Reading a minibinder's interface with an HPt domain

The starting design is a 93-residue minibinder that lays its first helix across the helices of its target, an HPt domain-containing protein from Telmatospirillum siberiense.

Target: MMKVGQMTSWNSEKILDPGPLTEAFGSIDADARKTLELFLTSTRPLLGALQMKLLTGDLSGAAAAAHSAKGAANVTGAFRLGSLCAEICTLLRQGDGERAQALAIGLPDAFAEVQEAIRRL

Starting design: SPARAAAIKRELKGHELYVQFMQIMEREGADALERFIDEAVDAARDDDDLEEIEKLLRDLRVLVSSSVKSPEDRERLLRKLDEAIEEIERRRA

This is the structural model for those sequences.
Amino acid sequence: MMKVGQMTSWNSEKILDPGPLTEAFGSIDADARKTLELFLTSTRPLLGALQMKLLTGDLSGAAAAAHSAKGAANVTGAFRLGSLCAEICTLLRQGDGERAQALAIGLPDAFAEVQEAIRRL
Amino acid sequence: SPARAAAIKRELKGHELYVQFMQIMEREGADALERFIDEAVDAARDDDDLEEIEKLLRDLRVLVSSSVKSPEDRERLLRKLDEAIEEIERRRA
Repeated sequence: MMKVGQMTSWNSEKILDPGPLTEAFGSIDADARKTLELFLTSTRPLLGALQMKLLTGDLSGAAAAAHSAKGAANVTGAFRLGSLCAEICTLLRQGDGERAQALAIGLPDAFAEVQEAIRRL
Repeated sequence: SPARAAAIKRELKGHELYVQFMQIMEREGADALERFIDEAVDAARDDDDLEEIEKLLRDLRVLVSSSVKSPEDRERLLRKLDEAIEEIERRRA
């Protein structure tokens, strides 16, 4: 079966699932919101660095950045961004820097979607 | 679940430190990381700060040990971190 977006399966994930944080904190309370703010402020520069590492050919550094961004996104419920970072990391481990760079073009929009989703909580 | 909340907070704090470490090392390298270490030690004011700063320094030590490729920079930074950790331990005693 051809899935919609076999090459774009990451974009079928939820932008932000509140489940992980509501299970952890009980609600999206002040503590959960502080945790989300930490996620946003640390991840934004990491994604910029990821894009720069791809542009300069530092594929191992890019893979490490993608892996870290994936982990942070997944613990906060930002599964779409997490899935995009996971796919980029997979392509980099396969040595496919060109496809990884093509996917990375979507990182700013994916991050902005997470920011907007957090704001609406 | 307080345990899950603590785990998420711990993960994101480690993520934040990794990002800070990466940015510092890429911009100016070992000199800048030494300044970051000095600033962290200088920022510690009370017992809660000292405990938090000690944890930060020990986590940073792991990052330096595993991720700084230059043997000379790595040895220099580990020595700096060990000195900083010892200073924090003395102030906590």

The structures and binding effects here are model predictions, so experiments might show something different.

The binder's Ala5 and Ile8 meet target Leu21, Ala24 and Phe25, while its Leu12 settles among target residues including Leu38, Phe39 and Val75. Binder His15 hydrogen-bonds to target Ser42, Thr43 and Ser68, and binder Tyr18, Val19 and Met22 gather around target Leu46. Salt bridges join binder Lys9 and Glu26 to target Asp31 and Lys53, respectively. Each step alters the parent, the best design so far, and is judged against it.

Step 1. What does A5V do near the start of the first helix? Result: It is predicted to be neutral, and the parent stays. Valine rests against target Ala24 and Phe25 as alanine does, so its extra methyl groups find no new partner.

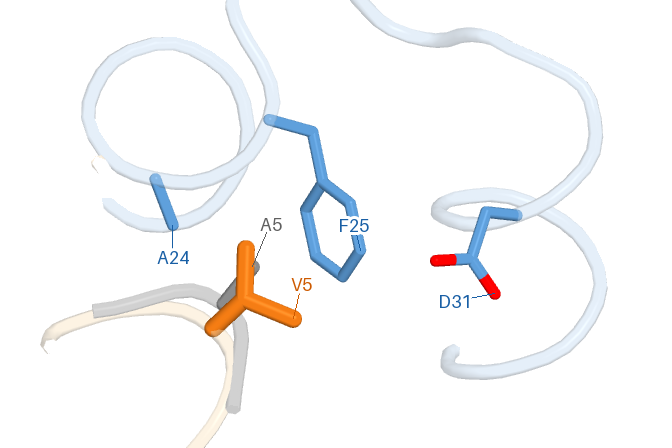
A5V beside target Ala24 and Phe25, with the old side chain gray, the new one orange and target residues blue. Each close-up shows one of several predicted models, with close polar atoms joined by dashes; some don't hold up in repeat predictions, and the text doesn't count them.

Step 2. How does I8W fare? Result: A large loss is predicted. Isoleucine lies against target Leu21, whereas the tryptophan variant cannot be placed reliably on the target. The double ring may be too bulky here.

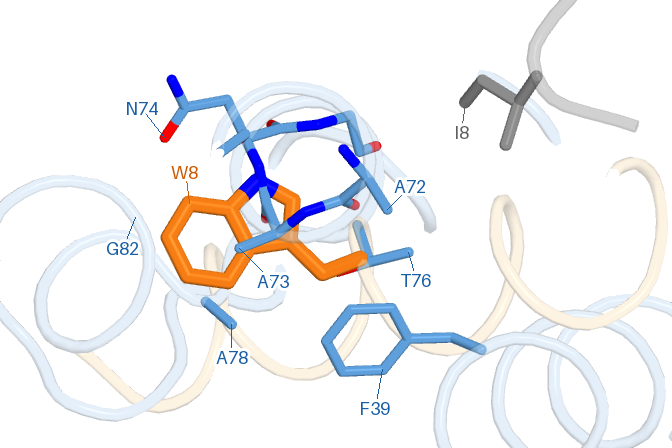
I8W overlaid on the parent's pose, near target Phe39, Val75 and Thr76.

Step 3. What about A5M/I8E/E11D/E16N? Result: The set is predicted to be strongly deleterious. The original residues touch target Ala24, Phe25, Leu21, Val75 and Leu38, and no dependable arrangement replaces these contacts. A charge beside target Leu21 could be costly, but its effect is not isolated.

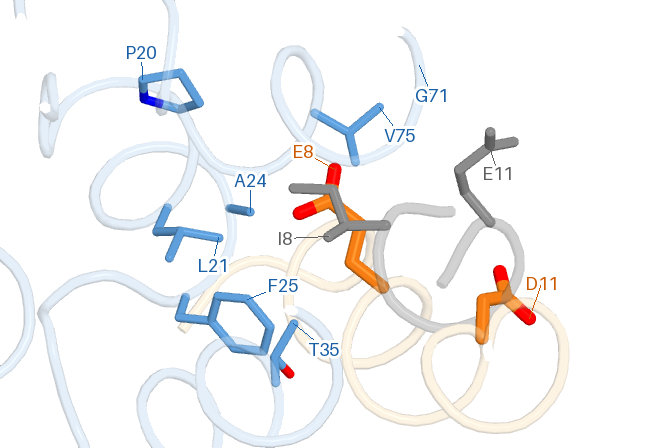
I8E and E11D overlaid on the parent's pose, near target Leu21 and Val75.

Step 4. Does P2V change anything? Result: The prediction is neutral, so proline stays. It only grazes target Ala24, and valine makes no lasting contact, suggesting that this position contributes little.

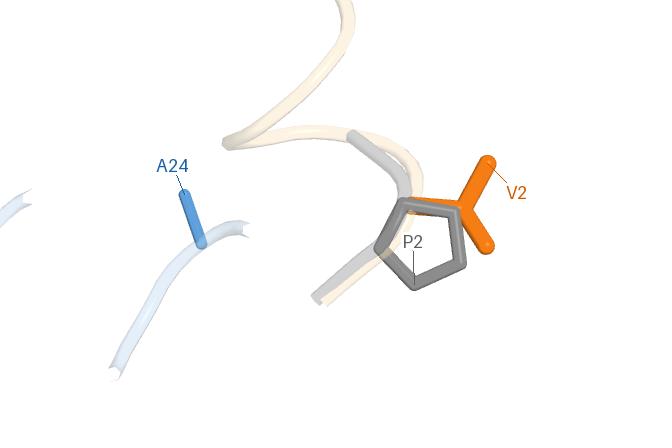
P2V beside target Ala24.

Step 5. What follows from I8V, which removes one carbon? Result: No appreciable change is predicted, and the parent stands. Isoleucine's contact with target Leu21 gives way to light touches on that residue and its surroundings. A slightly smaller hydrocarbon seems tolerable.

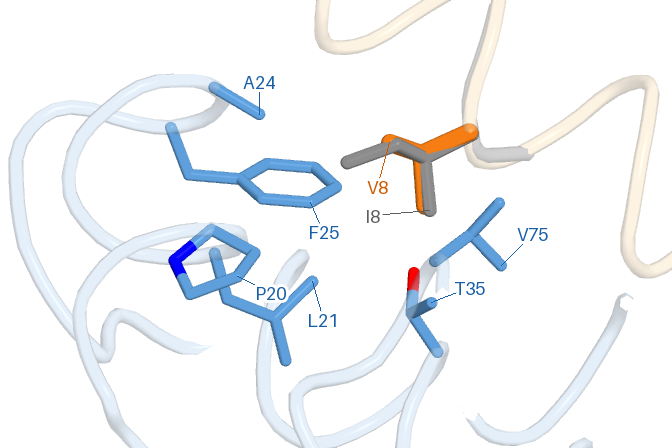
I8V among target Leu21, Ala24, Phe25 and Val75.

Step 6. How does K9Y compare with the parent? Result: It brings a predicted loss. Lysine leans on target Phe25 and pairs with Asp31, while tyrosine gives up both for target Leu38. The new contact apparently does not repay the lost packing and charge pairing.

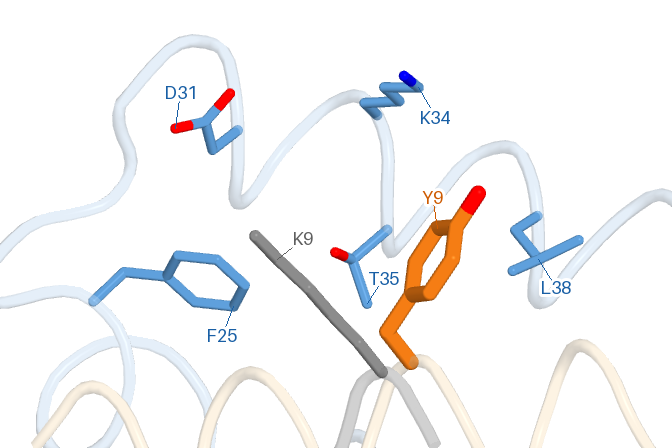
K9Y with target Phe25, Asp31 and Leu38.

Step 7. What happens with K13R/V19T/M22V/V62T? Result: The combination is predicted to be beneficial and becomes the parent. Binder Thr19 keeps valine's contacts with target Pro45 and Leu46 and adds a hydrogen bond to the backbone of target Ser42. Binder Val22 only brushes the surface that methionine covers, Arg13 skims target Leu38 as lysine does, and position 62 still has no steady partner. Elsewhere, binder Ser67 gains a hydrogen bond to target Asp58, and binder Glu26 loses its salt bridge. Threonine's hydroxyl on a valine-like shape is a plausible contributor, but the credit belongs to the set.

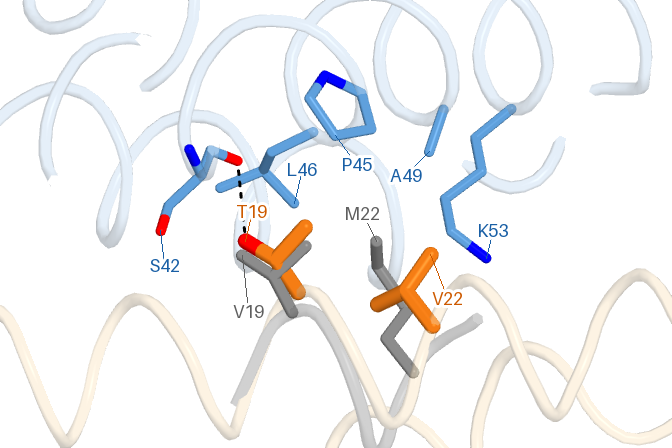
V19T and M22V with target Ser42, Pro45, Leu46 and Ala49.

Step 8. Where does E11N/H15P/Y18L/L63Y lead? Result: It leads to a large predicted loss, with no trustworthy placement. Proline cannot reproduce the hydrogen bonds from binder His15 to target Thr43 and Ser68, and it tends to break helices, though the other substitutions may share the blame.

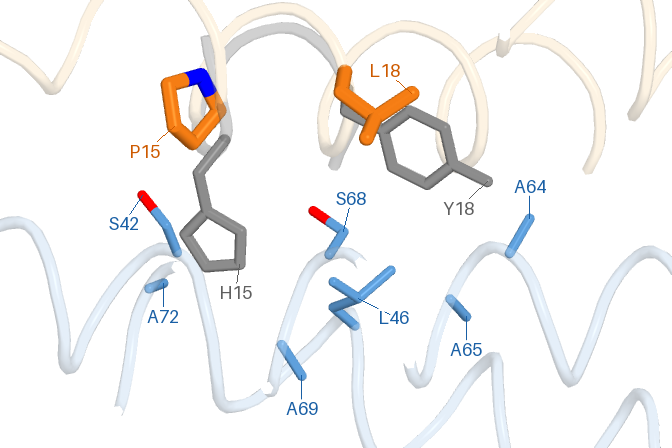
H15P and Y18L overlaid on the parent's pose, near target Leu46, Ser68 and Ala72.

Step 9. What should we expect of I8Y? Result: It is predicted to be strongly deleterious. Without isoleucine against target Leu21, the binder's position becomes uncertain. As with tryptophan, an aromatic ring seems to exceed the available room.

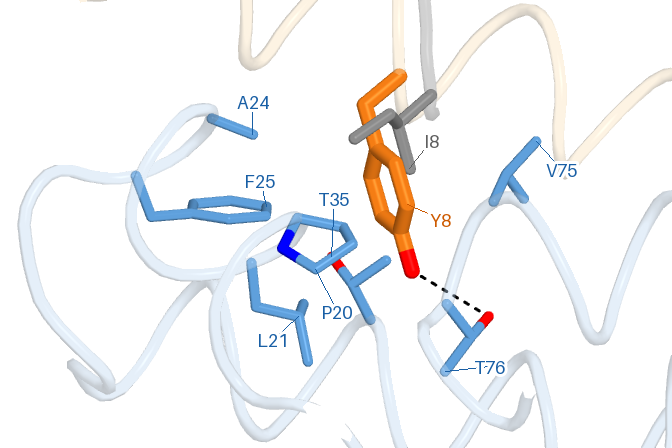
I8Y with target Leu21, Phe25 and Val75.

Step 10. And I8K, with its flexible side chain? Result: The predicted loss is again large, and no convincing complex emerges. Lysine would bring a charge to the nonpolar patch around target Leu21, where it would probably be poorly hydrated.

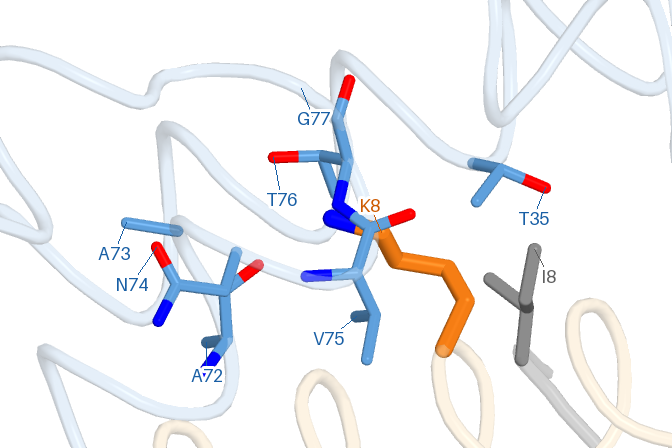
I8K overlaid on the parent's pose, near target Thr35, Val75 and Thr76.

Step 11. How does the binder respond to E11V/H15E/Q23M/E26Y? Result: The substitutions are predicted to be highly deleterious. The parent's contacts, including binder Glu11 with target Val75 and binder Gln23 with target Pro45, have no reliable counterpart. Glutamate may suit the hydrogen-bonding site of binder His15 poorly, although this step cannot single it out.

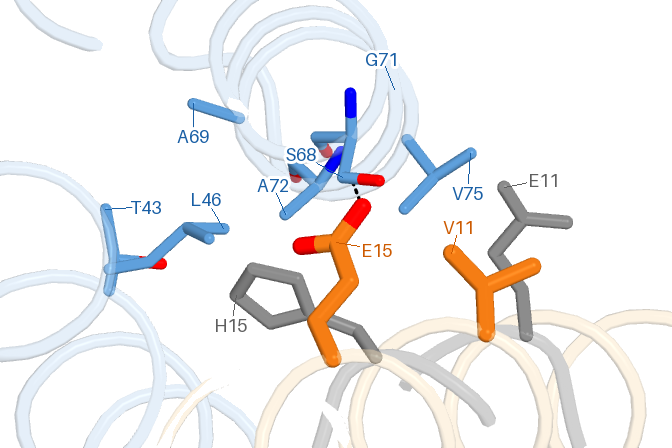
H15E and E11V with target Thr43, Ser68 and Val75.

Step 12. What does removing a hydroxyl through Y18F do? Result: It gives a predicted gain and is carried into the new parent. Phenylalanine keeps tyrosine's contacts with target Leu46 and Ser68 and adds Ala64 and Ala65. A wholly nonpolar ring probably sits more comfortably against those methyl groups. Binder His15 also gains a hydrogen bond to the backbone of target Ser68.

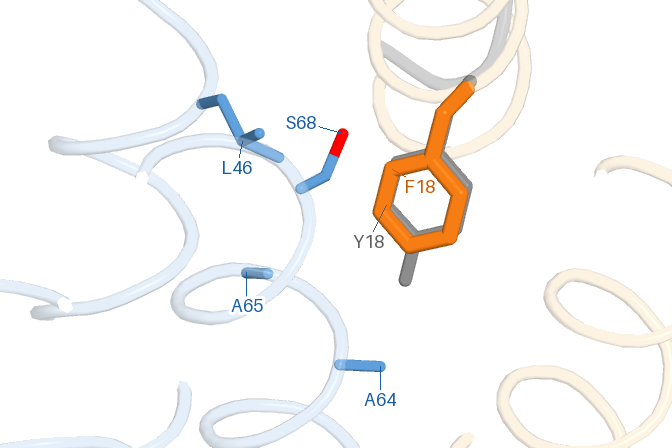
Y18F with target Leu46, Ala64, Ala65 and Ser68.

Step 13. What comes of S1N/I8T/E26Q/S67G? Result: A large loss is predicted, leaving the binding geometry unresolved. Threonine adds polarity where binder Ile8 meets target Leu21 and Val75, and glycine removes the serine that hydrogen-bonds to target Lys53 and Asp58. Either could matter, as could their companions.

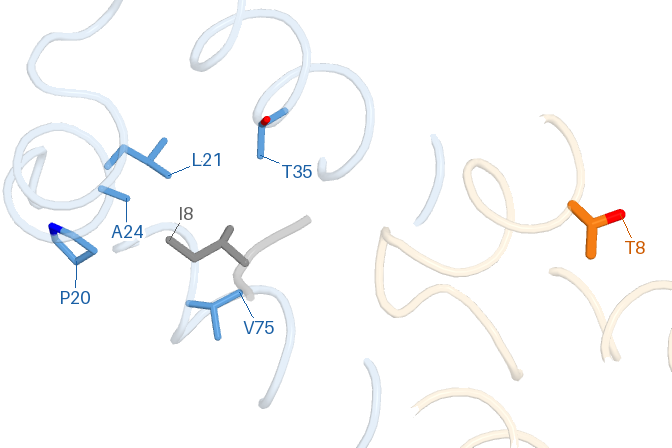
I8T overlaid on the parent's pose, near target Leu21 and Val75.

Step 14. How about H15W/F18Q/Q23V/S67E? Result: This set is predicted to be strongly deleterious. Its contacts cannot be assigned with confidence. Tryptophan may crowd histidine's site by target Ser68, and glutamate may repel target Asp58, but both ideas are inferences.

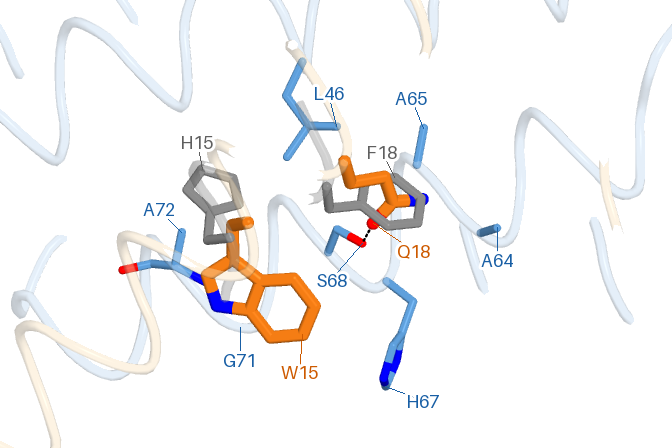
H15W and F18Q with target Leu46, Ser68 and Ala72.

Step 15. What is the effect of A5R? Result: It is predicted to be neutral and is not kept. Arginine meets the same target residues as alanine, Ala24 and Phe25, perhaps using its hydrocarbon stem while its charge stays in water.

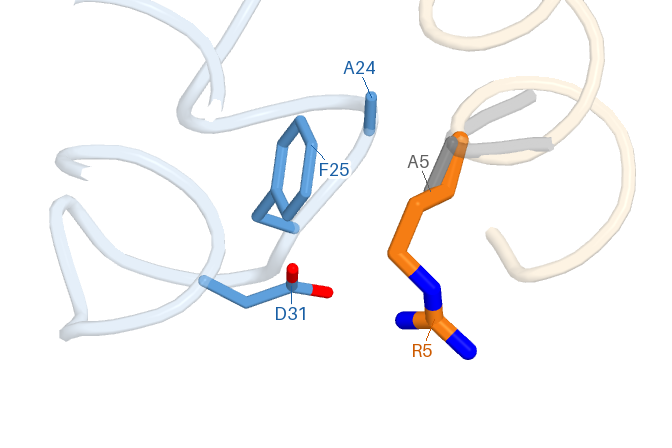
A5R with target Ala24, Phe25 and Asp31.

Step 16. What does F18Q do alone? Result: It is predicted to be deleterious, though less so than the set in step 14. Glutamine still reaches target Leu46 and Ser68 but loses Ala64 and Ala65, and binder Ser66 lets go of target Asp58, Ser60 and Gly61. A new salt bridge from binder Lys69 to target Asp58 apparently cannot compensate. This supports a preference for a nonpolar ring at position 18.

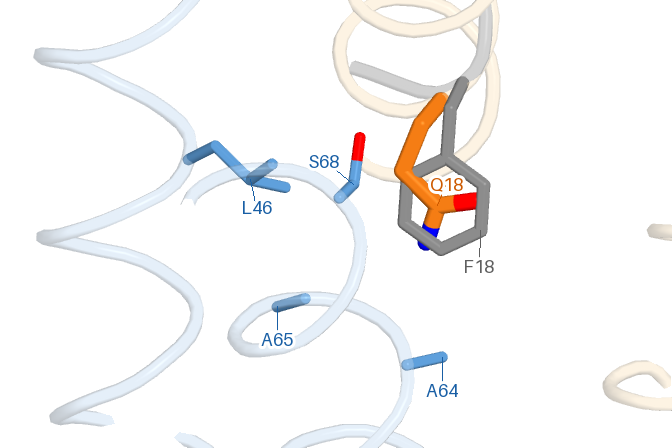
F18Q with target Leu46, Ala64, Ala65 and Ser68.

Step 17. What happens when R4A shortens a side chain? Result: The prediction is essentially unchanged, and the parent stays. Alanine preserves the contact with target Ala24, so the rest of arginine seems dispensable.

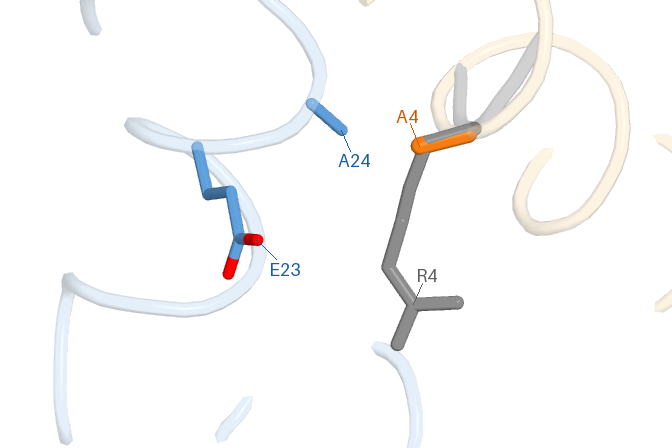
R4A beside target Glu23 and Ala24.

Step 18. How does H15W/E16I/F18H/Q23F turn out? Result: It brings a large predicted loss. The parent's hydrogen bonds from His15 and its packing against target Leu38, Pro45 and Leu46 give way to an ill-defined complex. The contacts cannot tell us which substitution is responsible.

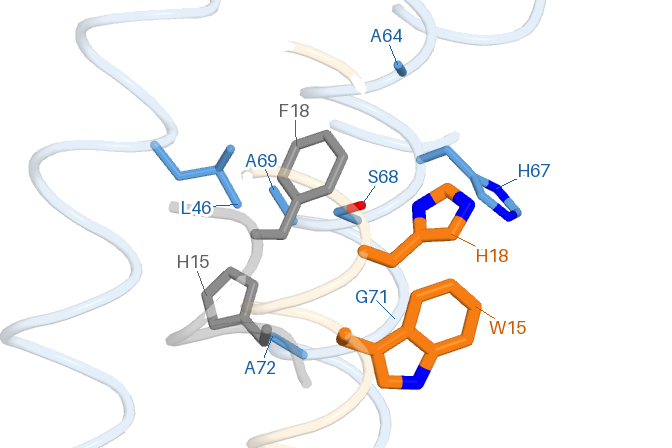
H15W and F18H with target Leu46, Ala64 and Ser68.

The best design overall comes from step 12. It carries K13R/Y18F/V19T/M22V/V62T and represents a large predicted gain over the start.

Final design: SPARAAAIKRELRGHELFTQFVQIMEREGADALERFIDEAVDAARDDDDLEEIEKLLRDLRTLVSSSVKSPEDRERLLRKLDEAIEEIERRRA

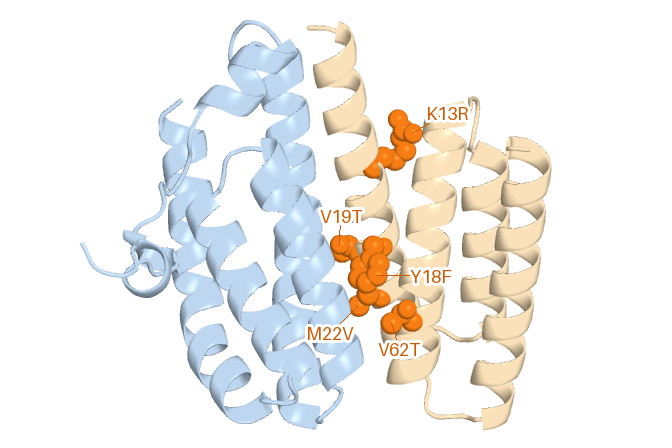
The final complex, with the target pale blue, the binder pale orange and side chains that differ from the start as orange spheres.

What, then, does this target want from a binder? The predictions favor a helix whose positions 8, 12, 15, 18 and 19 carry the interface. They favor a compact hydrocarbon, isoleucine or valine, at 8 beside target Leu21, and phenylalanine over tyrosine or glutamine at 18 beside target Ala64 and Ala65. Binder Leu12 fills a largely nonpolar site and His15 supplies hydrogen bonds, although the former is never varied and the latter changes only in combinations, all with large predicted losses.

Around this core, the favored design pairs its Lys9 with target Asp31, bonds its Thr19 to the backbone of target Ser42, and reaches target Asp58 through Ser66 and Ser67 on its third helix. Binder positions 2, 4 and 5 tolerate the single substitutions tried. The predictions argue against aromatic bulk or charge at 8, against trading the salt bridge at 9 for a ring, and against polar groups at 18, and they suggest caution in replacing His15.